How does a small protein hold a surface that offers several kinds of chemistry at once? This site has an exposed strand whose backbone can pair with a neighbour, a greasy patch beside it, an acidic residue at one end, and loops that offer little beyond backbone and small side chains. A binder has to satisfy all of these together.

The target is a phage tail assembly chaperone-like domain-containing protein from Sphaerotilaceae, and the binder is a nanobody. Every structure and every ranking here is computed; nothing was measured in a laboratory. Residues are counted straight along each chain as shown, not by an antibody scheme.

Target sequence: MNKTWLFYDAVSGVFRPGSMSLPDEQTVADNTPPGHVATDMDADPWTQRMDVATGLLVPYQRPAVLQVLDAPTARAKRDELLAACDWVVTRAYERGQPVPADWATYRQALRDWPSQPGWPDAPLPSPPPAP

Starting binder, the first parent: QVQLQESGGGLVQAGGSLRLSCAASGRTFSLFGMGWFRQAPGKEREFVTAITLIGGVTNYADSVKGRFTISRDNAKNTAYLQMNSLKPEDTAVYYCAGFRRIYTRSDGPYAYWGQGTQVTVSS

## Trial 1: F29S + S30I + R101P

Problem: Two mutations fall in CDR1 and one in CDR3, where a long charged arginine becomes a rigid proline. Can the binder absorb all three?

Solution: No, the triple mutant is a poorer predicted binder, and the parent stays. In the parent, binder R101 hydrogen-bonds through its side chain to the backbone of target T32 and P33, packs on T32, and pairs backbone to backbone with A38. F29 and S30 have no steady contact. The variant has no reliable modelled placement, so its new contacts can't be read, nor can the blame be divided.

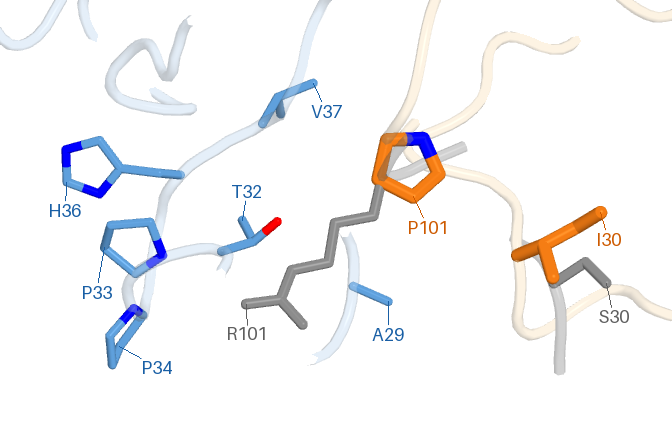
Close-up of R101P and S30I, with the old side chains gray, the new ones orange and target residues including T32, P33 and V37 blue. Throughout, dashed lines are the polar contacts of just the one model drawn; the text goes by what most predictions agree on, which may be fewer bonds.

## Trial 2: I102Y

Problem: I102 sits in the middle of CDR3. What happens if this greasy, branched side chain becomes a large aromatic one with a hydroxyl?

Solution: I102Y ranks lower than the parent, which is kept. The isoleucine nestles among target W5, E25, V28, A29 and A38, a mostly apolar group. The tyrosine's position isn't predicted with confidence. A fair inference is that its extra bulk and polar hydroxyl suit this patch less well.

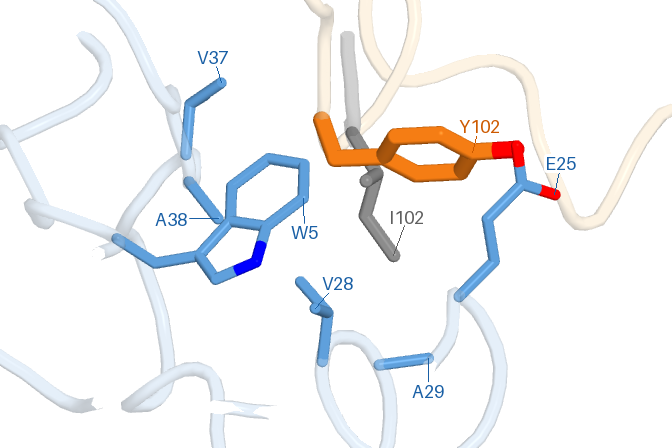
Close-up of I102Y beside target residues W5, E25, V28, A29 and A38.

## Trial 3: I102P

Problem: Same position, same parent. If a large ring is one test, what about a small, rigid one?

Solution: Predicted affinity decreases again, and the parent is unchanged. The contacts at stake are those the isoleucine makes with W5, E25, V28, A29 and A38, and no dependable pose shows what proline makes instead. Proline is apolar too, so greasiness alone doesn't seem to be enough; the inference is that its compact ring fills the patch less fully.

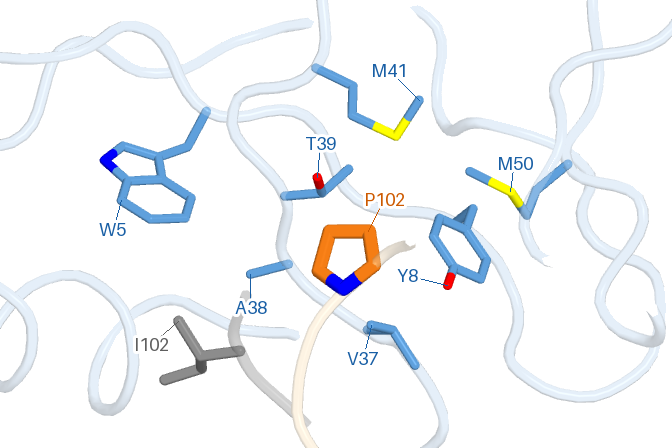
Close-up of I102P, with the variant laid onto the parent's pose, near target residues W5, A38 and M41.

## Trial 4: R101P

Problem: Trial 1 changed three residues at once. What does the CDR3 proline do alone?

Solution: Computed binding goes down, so the parent holds its place. This mutation by itself is enough to cause a drop, though the two CDR1 changes remain untested singly. At stake are R101's side-chain hydrogen bonds to the backbone of T32 and P33, its packing on T32, and its backbone pairing with A38. The model doesn't settle where P101 goes. Proline has neither a charged side chain nor a backbone N–H, which plausibly costs it here.

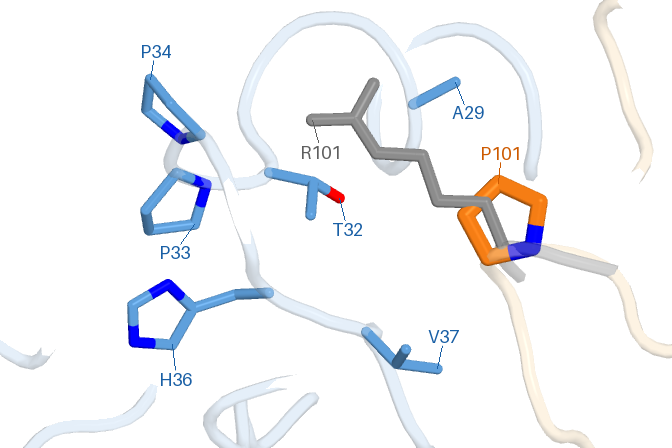
Close-up of R101P near target residues A29, T32, P33 and V37.

## Trial 5: F32Y + I102S + T104N

Problem: One CDR1 mutation joins two in CDR3, and all three make the binder more polar or keep it so. Does the site welcome that?

Solution: The trio is a poorer predicted binder, and the parent remains. Before the change, F32 packs on target A10 and V37, I102 fills the patch around W5 and V28, and T104 rests on D40. None of the replacements has a well-determined position. Serine is small and polar where isoleucine was greasy, which may contribute, but the trial can't separate the three.

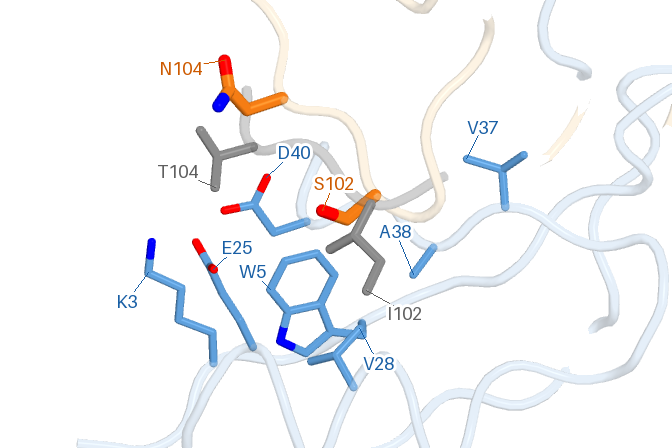
Close-up of I102S and T104N near target residues W5, E25, V28, A38 and D40.

## Trial 6: P109Y

Problem: P109 lies late in CDR3. Could a larger aromatic side chain find more to hold?

Solution: It ranks lower, and the parent carries on. P109 packs on target G55, a residue with no side chain of its own. The modelled pose of Y109 is too uncertain to interpret. Perhaps the compact proline simply fits where a bulky ring does not; that is an inference from size.

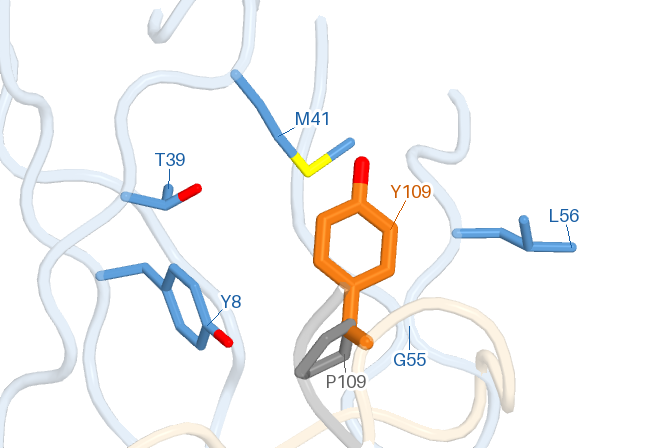
Close-up of P109Y, with the variant laid onto the parent's pose, near target residues Y8, T39, M41 and G55.

## Trial 7: Y103R

Problem: Y103 is at the heart of CDR3. What if its aromatic ring gives way to a long, positively charged chain?

Solution: Y103R is a far better predicted binder and becomes the new parent. The tyrosine hydrogen-bonds to target Y8 and packs on Y8, V37, T39 and M41. Arginine gives up those side-chain contacts but keeps the backbone hydrogen bonds to A38 and T39, and its side chain now packs on G55 and hydrogen-bonds to that residue's backbone. Nearby, R105 gains packing on D40, while F32, V57 and T104 each lose a contact. The likely gain is a long polar chain that can reach exposed backbone.

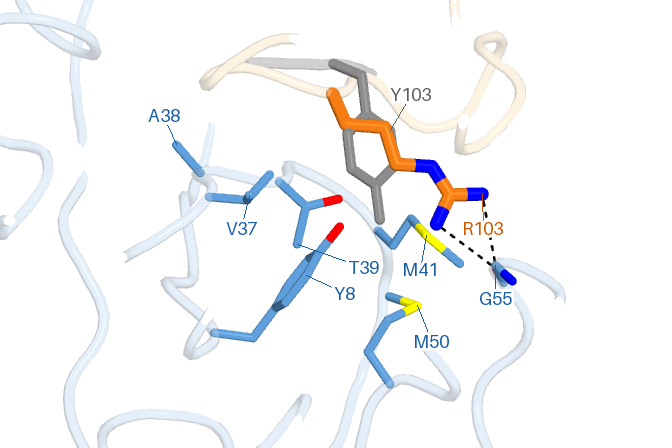
Close-up of Y103R near target residues Y8, V37, A38, T39 and G55.

## Trial 8: F29D + T52S + R101L

Problem: On the new parent, one mutation falls in each CDR. How do an added acid, a trimmed threonine and a lost arginine fare together?

Solution: Predicted affinity is much lower, and the parent stays. R101 now packs on T32 and pairs through its backbone with A38; T52 only grazes A10 and V11, and F29 has no steady contact. With no trustworthy pose for the variant, the contacts can't say which mutation matters most.

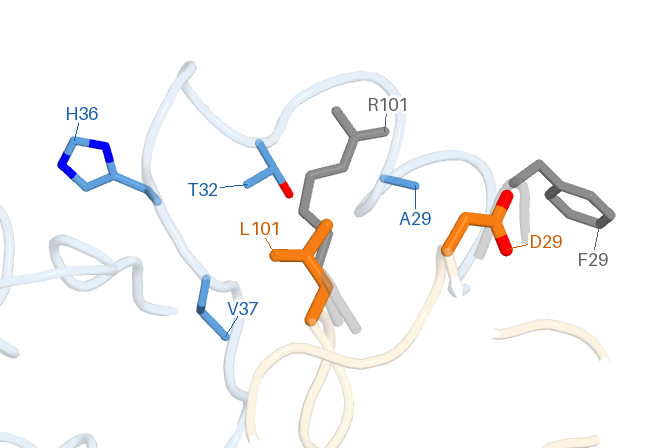
Close-up of R101L and F29D near target residues A29, T32, H36 and V37.

## Trial 9: R103E + T104K + R105H

Problem: Three neighbours in CDR3 change, and the charges are reshuffled. Does the tip of the loop tolerate it?

Solution: The variant ranks far lower, and the parent is retained. R103 had bonded to the backbone of G55, and R105 had formed a salt bridge and hydrogen bonds with D40 while packing on M41. T104 made only slight contact with W5 and D40. The new side chains can't be placed confidently. Taken together, the trio gives up positive charge near an acidic residue, a plausible reason that credits no single mutation.

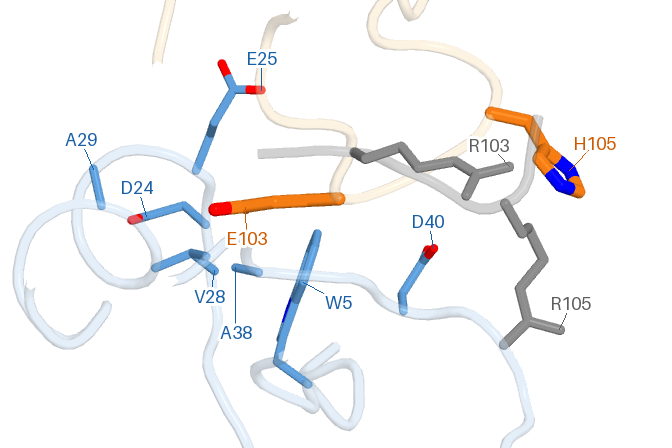
Close-up of R103E and R105H, with the variant laid onto the parent's pose, near target residues W5, E25, A38 and D40.

## Trial 10: R101L

Problem: Leucine keeps some length at position 101 in CDR3 but drops the charge. Is length enough?

Solution: Apparently not: R101L alone is a far poorer predicted binder, and the parent stands. What it replaces is an arginine packed on T32 and paired through its backbone with A38. The leucine's own contacts are left unresolved. Since leucine can still pair through its backbone, the inference is that the loss of a polar, charged side chain matters.

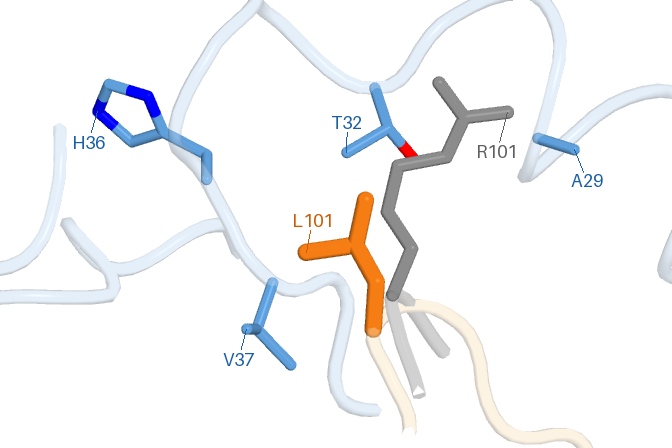
Close-up of R101L, with the variant laid onto the parent's pose, near target residues A29, T32, H36 and V37.

## Trial 11: N59Y

Problem: N59, in CDR2, has no steady partner on the target. Can a tyrosine there recruit one?

Solution: Computed binding goes down sharply, and the parent is kept. Asparagine had no firm contact to lose, and the tyrosine has no clear modelled position. The contacts therefore don't explain the size of the fall.

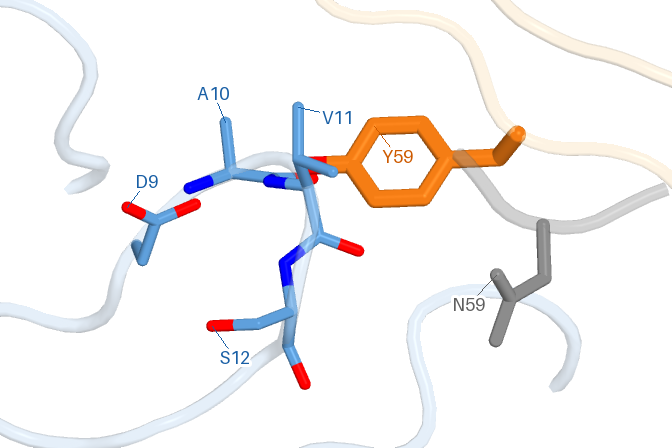
Close-up of N59Y, with the variant laid onto the parent's pose, near target residues D9, A10, V11 and S12.

## Trial 12: F99L

Problem: F99 opens the CDR3 contact region. Does a smaller greasy side chain serve as well as an aromatic one?

Solution: Here F99L ranks lower, leaving the parent in place. Phenylalanine lightly touches A10 and V37; leucine keeps only the light touch on A10. Elsewhere R103 gains packing on M50, while R101 loses its packing on T32. The smaller side chain covering less surface is a reasonable inference.

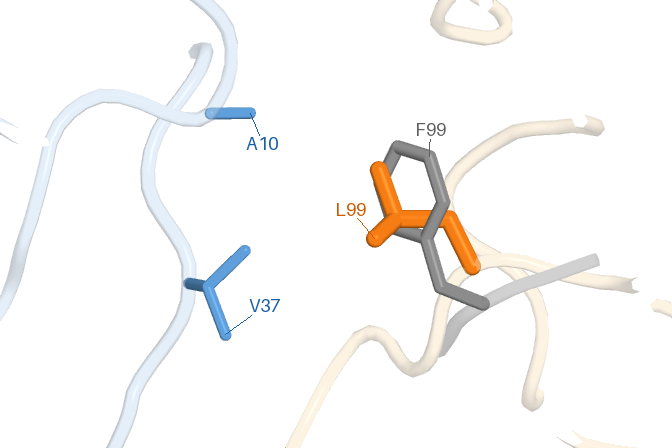
Close-up of F99L near target residues A10 and V37.

## Trial 13: V57P

Problem: V57 sits in CDR2 near a target loop. What does a stiff proline do there?

Solution: It makes a poorer predicted binder, and the parent continues. Both valine and proline make only slight contact with V11. F32, I54 and N59 gain packing on A10, P34 and V11, but Y110 loses its side-chain hydrogen bond to the backbone of V52. That loss may matter, yet the contacts as a whole don't settle the question.

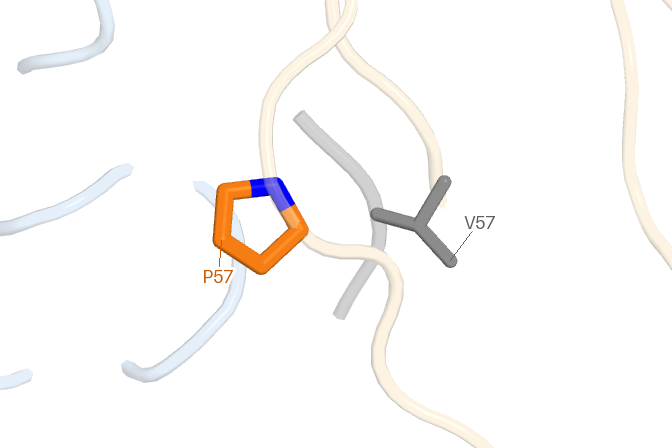
Close-up of V57P, with the old binder laid onto the new pose and no target residue close enough to be drawn.

## Trial 14: F32P + G33A + T52S

Problem: Two neighbours in CDR1 and one residue in CDR2 change, all to small side chains. Is a slimmer surface an advantage here?

Solution: The trio is a better predicted binder and becomes the parent. F32 packed on G35 and V37; P32 packs on A10 and G35. A33 and S52 make only light contacts around A10, V11 and G35. CDR2 engages more: I54 packs on P34, V57 packs on V11, and N59 hydrogen-bonds to the backbone of V11. Perhaps the smaller side chains let the loops settle closer, but the credit belongs to the set.

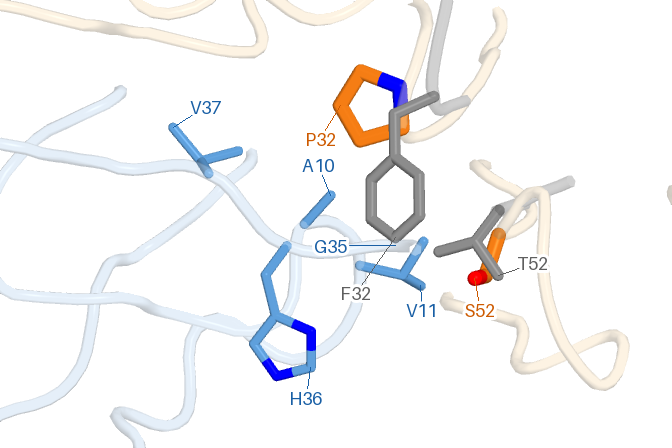
Close-up of F32P and T52S, with the old binder laid onto the new pose, near target residues A10, V11, G35 and V37.

## Trial 15: F99Y

Problem: On this new parent, what does a single added hydroxyl do at position 99 in CDR3?

Solution: Predicted affinity decreases, and the parent stays. F99 packs on A10 and V52; Y99 keeps A10 but not V52, while P32 picks up packing on H36. One inference is that the polar hydroxyl is unwelcome beside these apolar side chains.

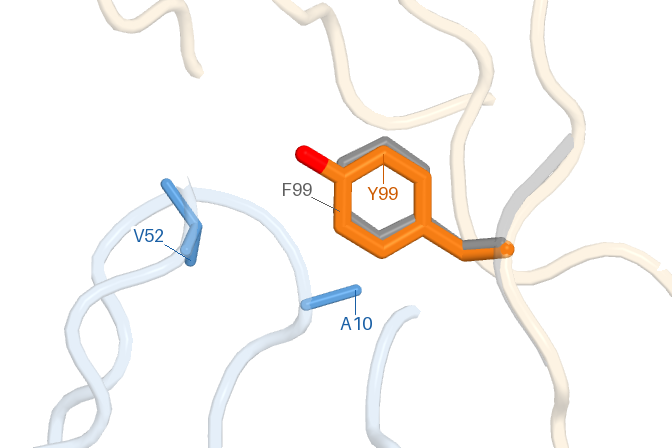
Close-up of F99Y near target residues A10 and V52.

## Trial 16: F99L

Problem: Trial 12 made this same CDR3 mutation on an earlier parent. With positions 32, 33 and 52 now changed, is the answer the same?

Solution: No, this time F99L ranks higher and becomes the parent. Leucine, like tyrosine, keeps A10 and loses V52, so that lost contact can't by itself decide the ranking. N59 now packs on V52 and gives up its hydrogen bond to the backbone of V11. The reversal suggests that position 99 depends on its surroundings, though the contacts don't show why.

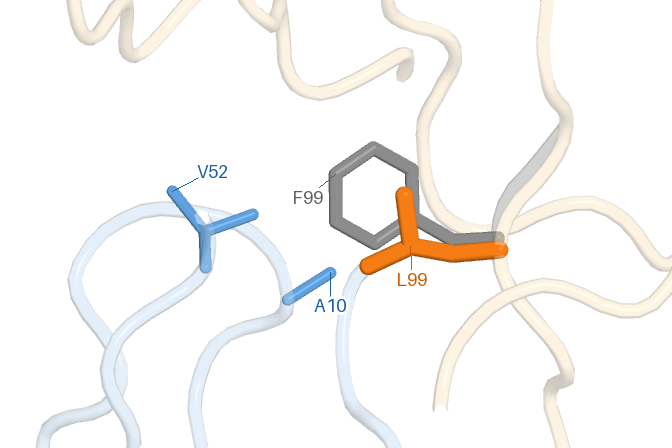
Close-up of F99L near target residues A10 and V52.

## Trial 17: N59Y

Problem: N59 in CDR2 now has a partner. Does tyrosine fare differently from before?

Solution: Predicted affinity is about the same, so the parent is not replaced. Asparagine and tyrosine both pack on V52, and that shared contact fits the level result. The sharp fall in trial 11 belonged to a different parent.

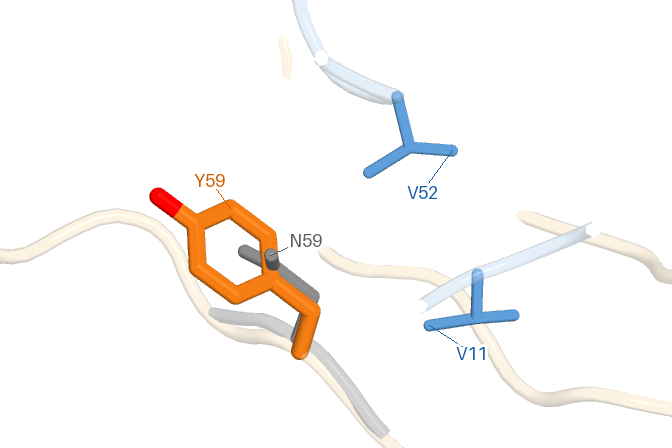
Close-up of N59Y near target residues V11 and V52.

## Trial 18: I54S + T104V + Y110D

Problem: One CDR2 and two CDR3 residues change, shifting greasy and polar groups around and adding an acid. Can the interface take it?

Solution: The triple mutant is a far poorer predicted binder, and the parent is kept. I54 had packed on P34 and G35, and Y110's side chain had hydrogen-bonded to the backbone of V52, while T104 barely met W5 and D40. The variant's pose is too unsure to show what replaces them. Losing I54's greasy surface may hurt, but the trial isolates none of the three.

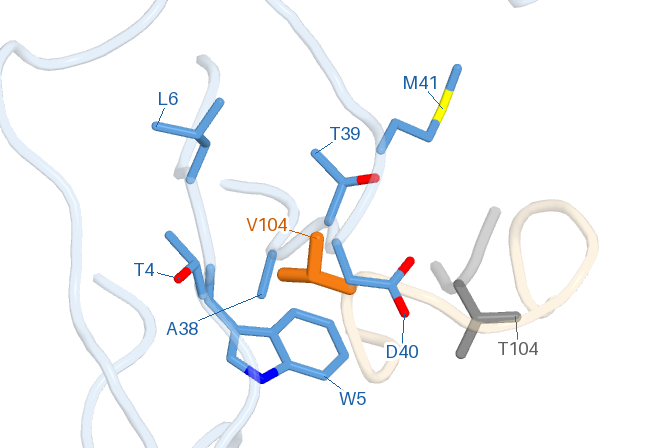
Close-up of T104V, with the variant laid onto the parent's pose, near target residues W5, A38, D40 and M41.

## The design that remains

The best design is the parent from trial 16, carrying F32P, G33A, T52S, F99L and Y103R. It is a far better predicted binder than the start.

Final binder: QVQLQESGGGLVQAGGSLRLSCAASGRTFSLPAMGWFRQAPGKEREFVTAISLIGGVTNYADSVKGRFTISRDNAKNTAYLQMNSLKPEDTAVYYCAGLRRIRTRSDGPYAYWGQGTQVTVSS

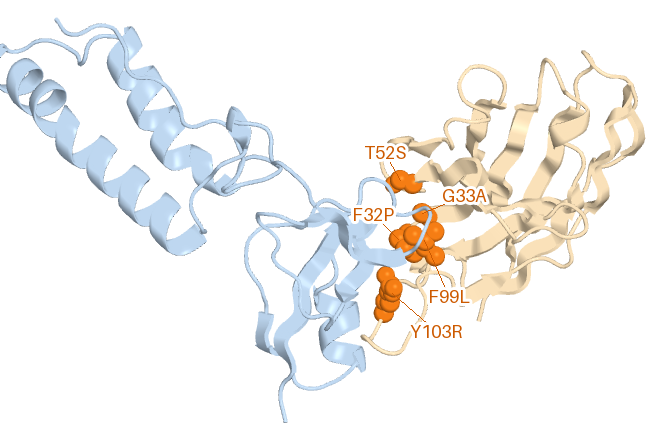
The whole final complex, with the target pale blue, the binder pale orange and the side chains that differ from the start shown as orange spheres.

## What this target wants

The predictions place most of the interface on CDR3. They favor arginine at 101, where proline and leucine each rank lower alone, and a medium-sized, branched, greasy side chain at 102, against W5, V28 and A29. At 103 they strongly favor arginine over tyrosine: in the final model it hydrogen-bonds to Y8 and to the backbone of G55. Arginine at 105 answers the acidic D40, and keeping it looks prudent, though its replacement was tried only alongside others. Compact proline at 109 is favored over tyrosine against G55.

Around A10, V11 and G35, the predictions favor the small set P32, A33 and S52, as a group. Leucine at 99 helps with that set and hurts without it, so its value depends on context. Valine is preferred to proline at 57, at least in the one parent tested. At 59, asparagine is the safer choice, since tyrosine ranges from harmful to neutral.

What should a designer avoid? The predictions argue against bulk, rigidity or polarity at 102, and against losing the charge at 101. They also count against the combined changes tried at 103 to 105 and at 54, 104 and 110, without saying which member of each is to blame.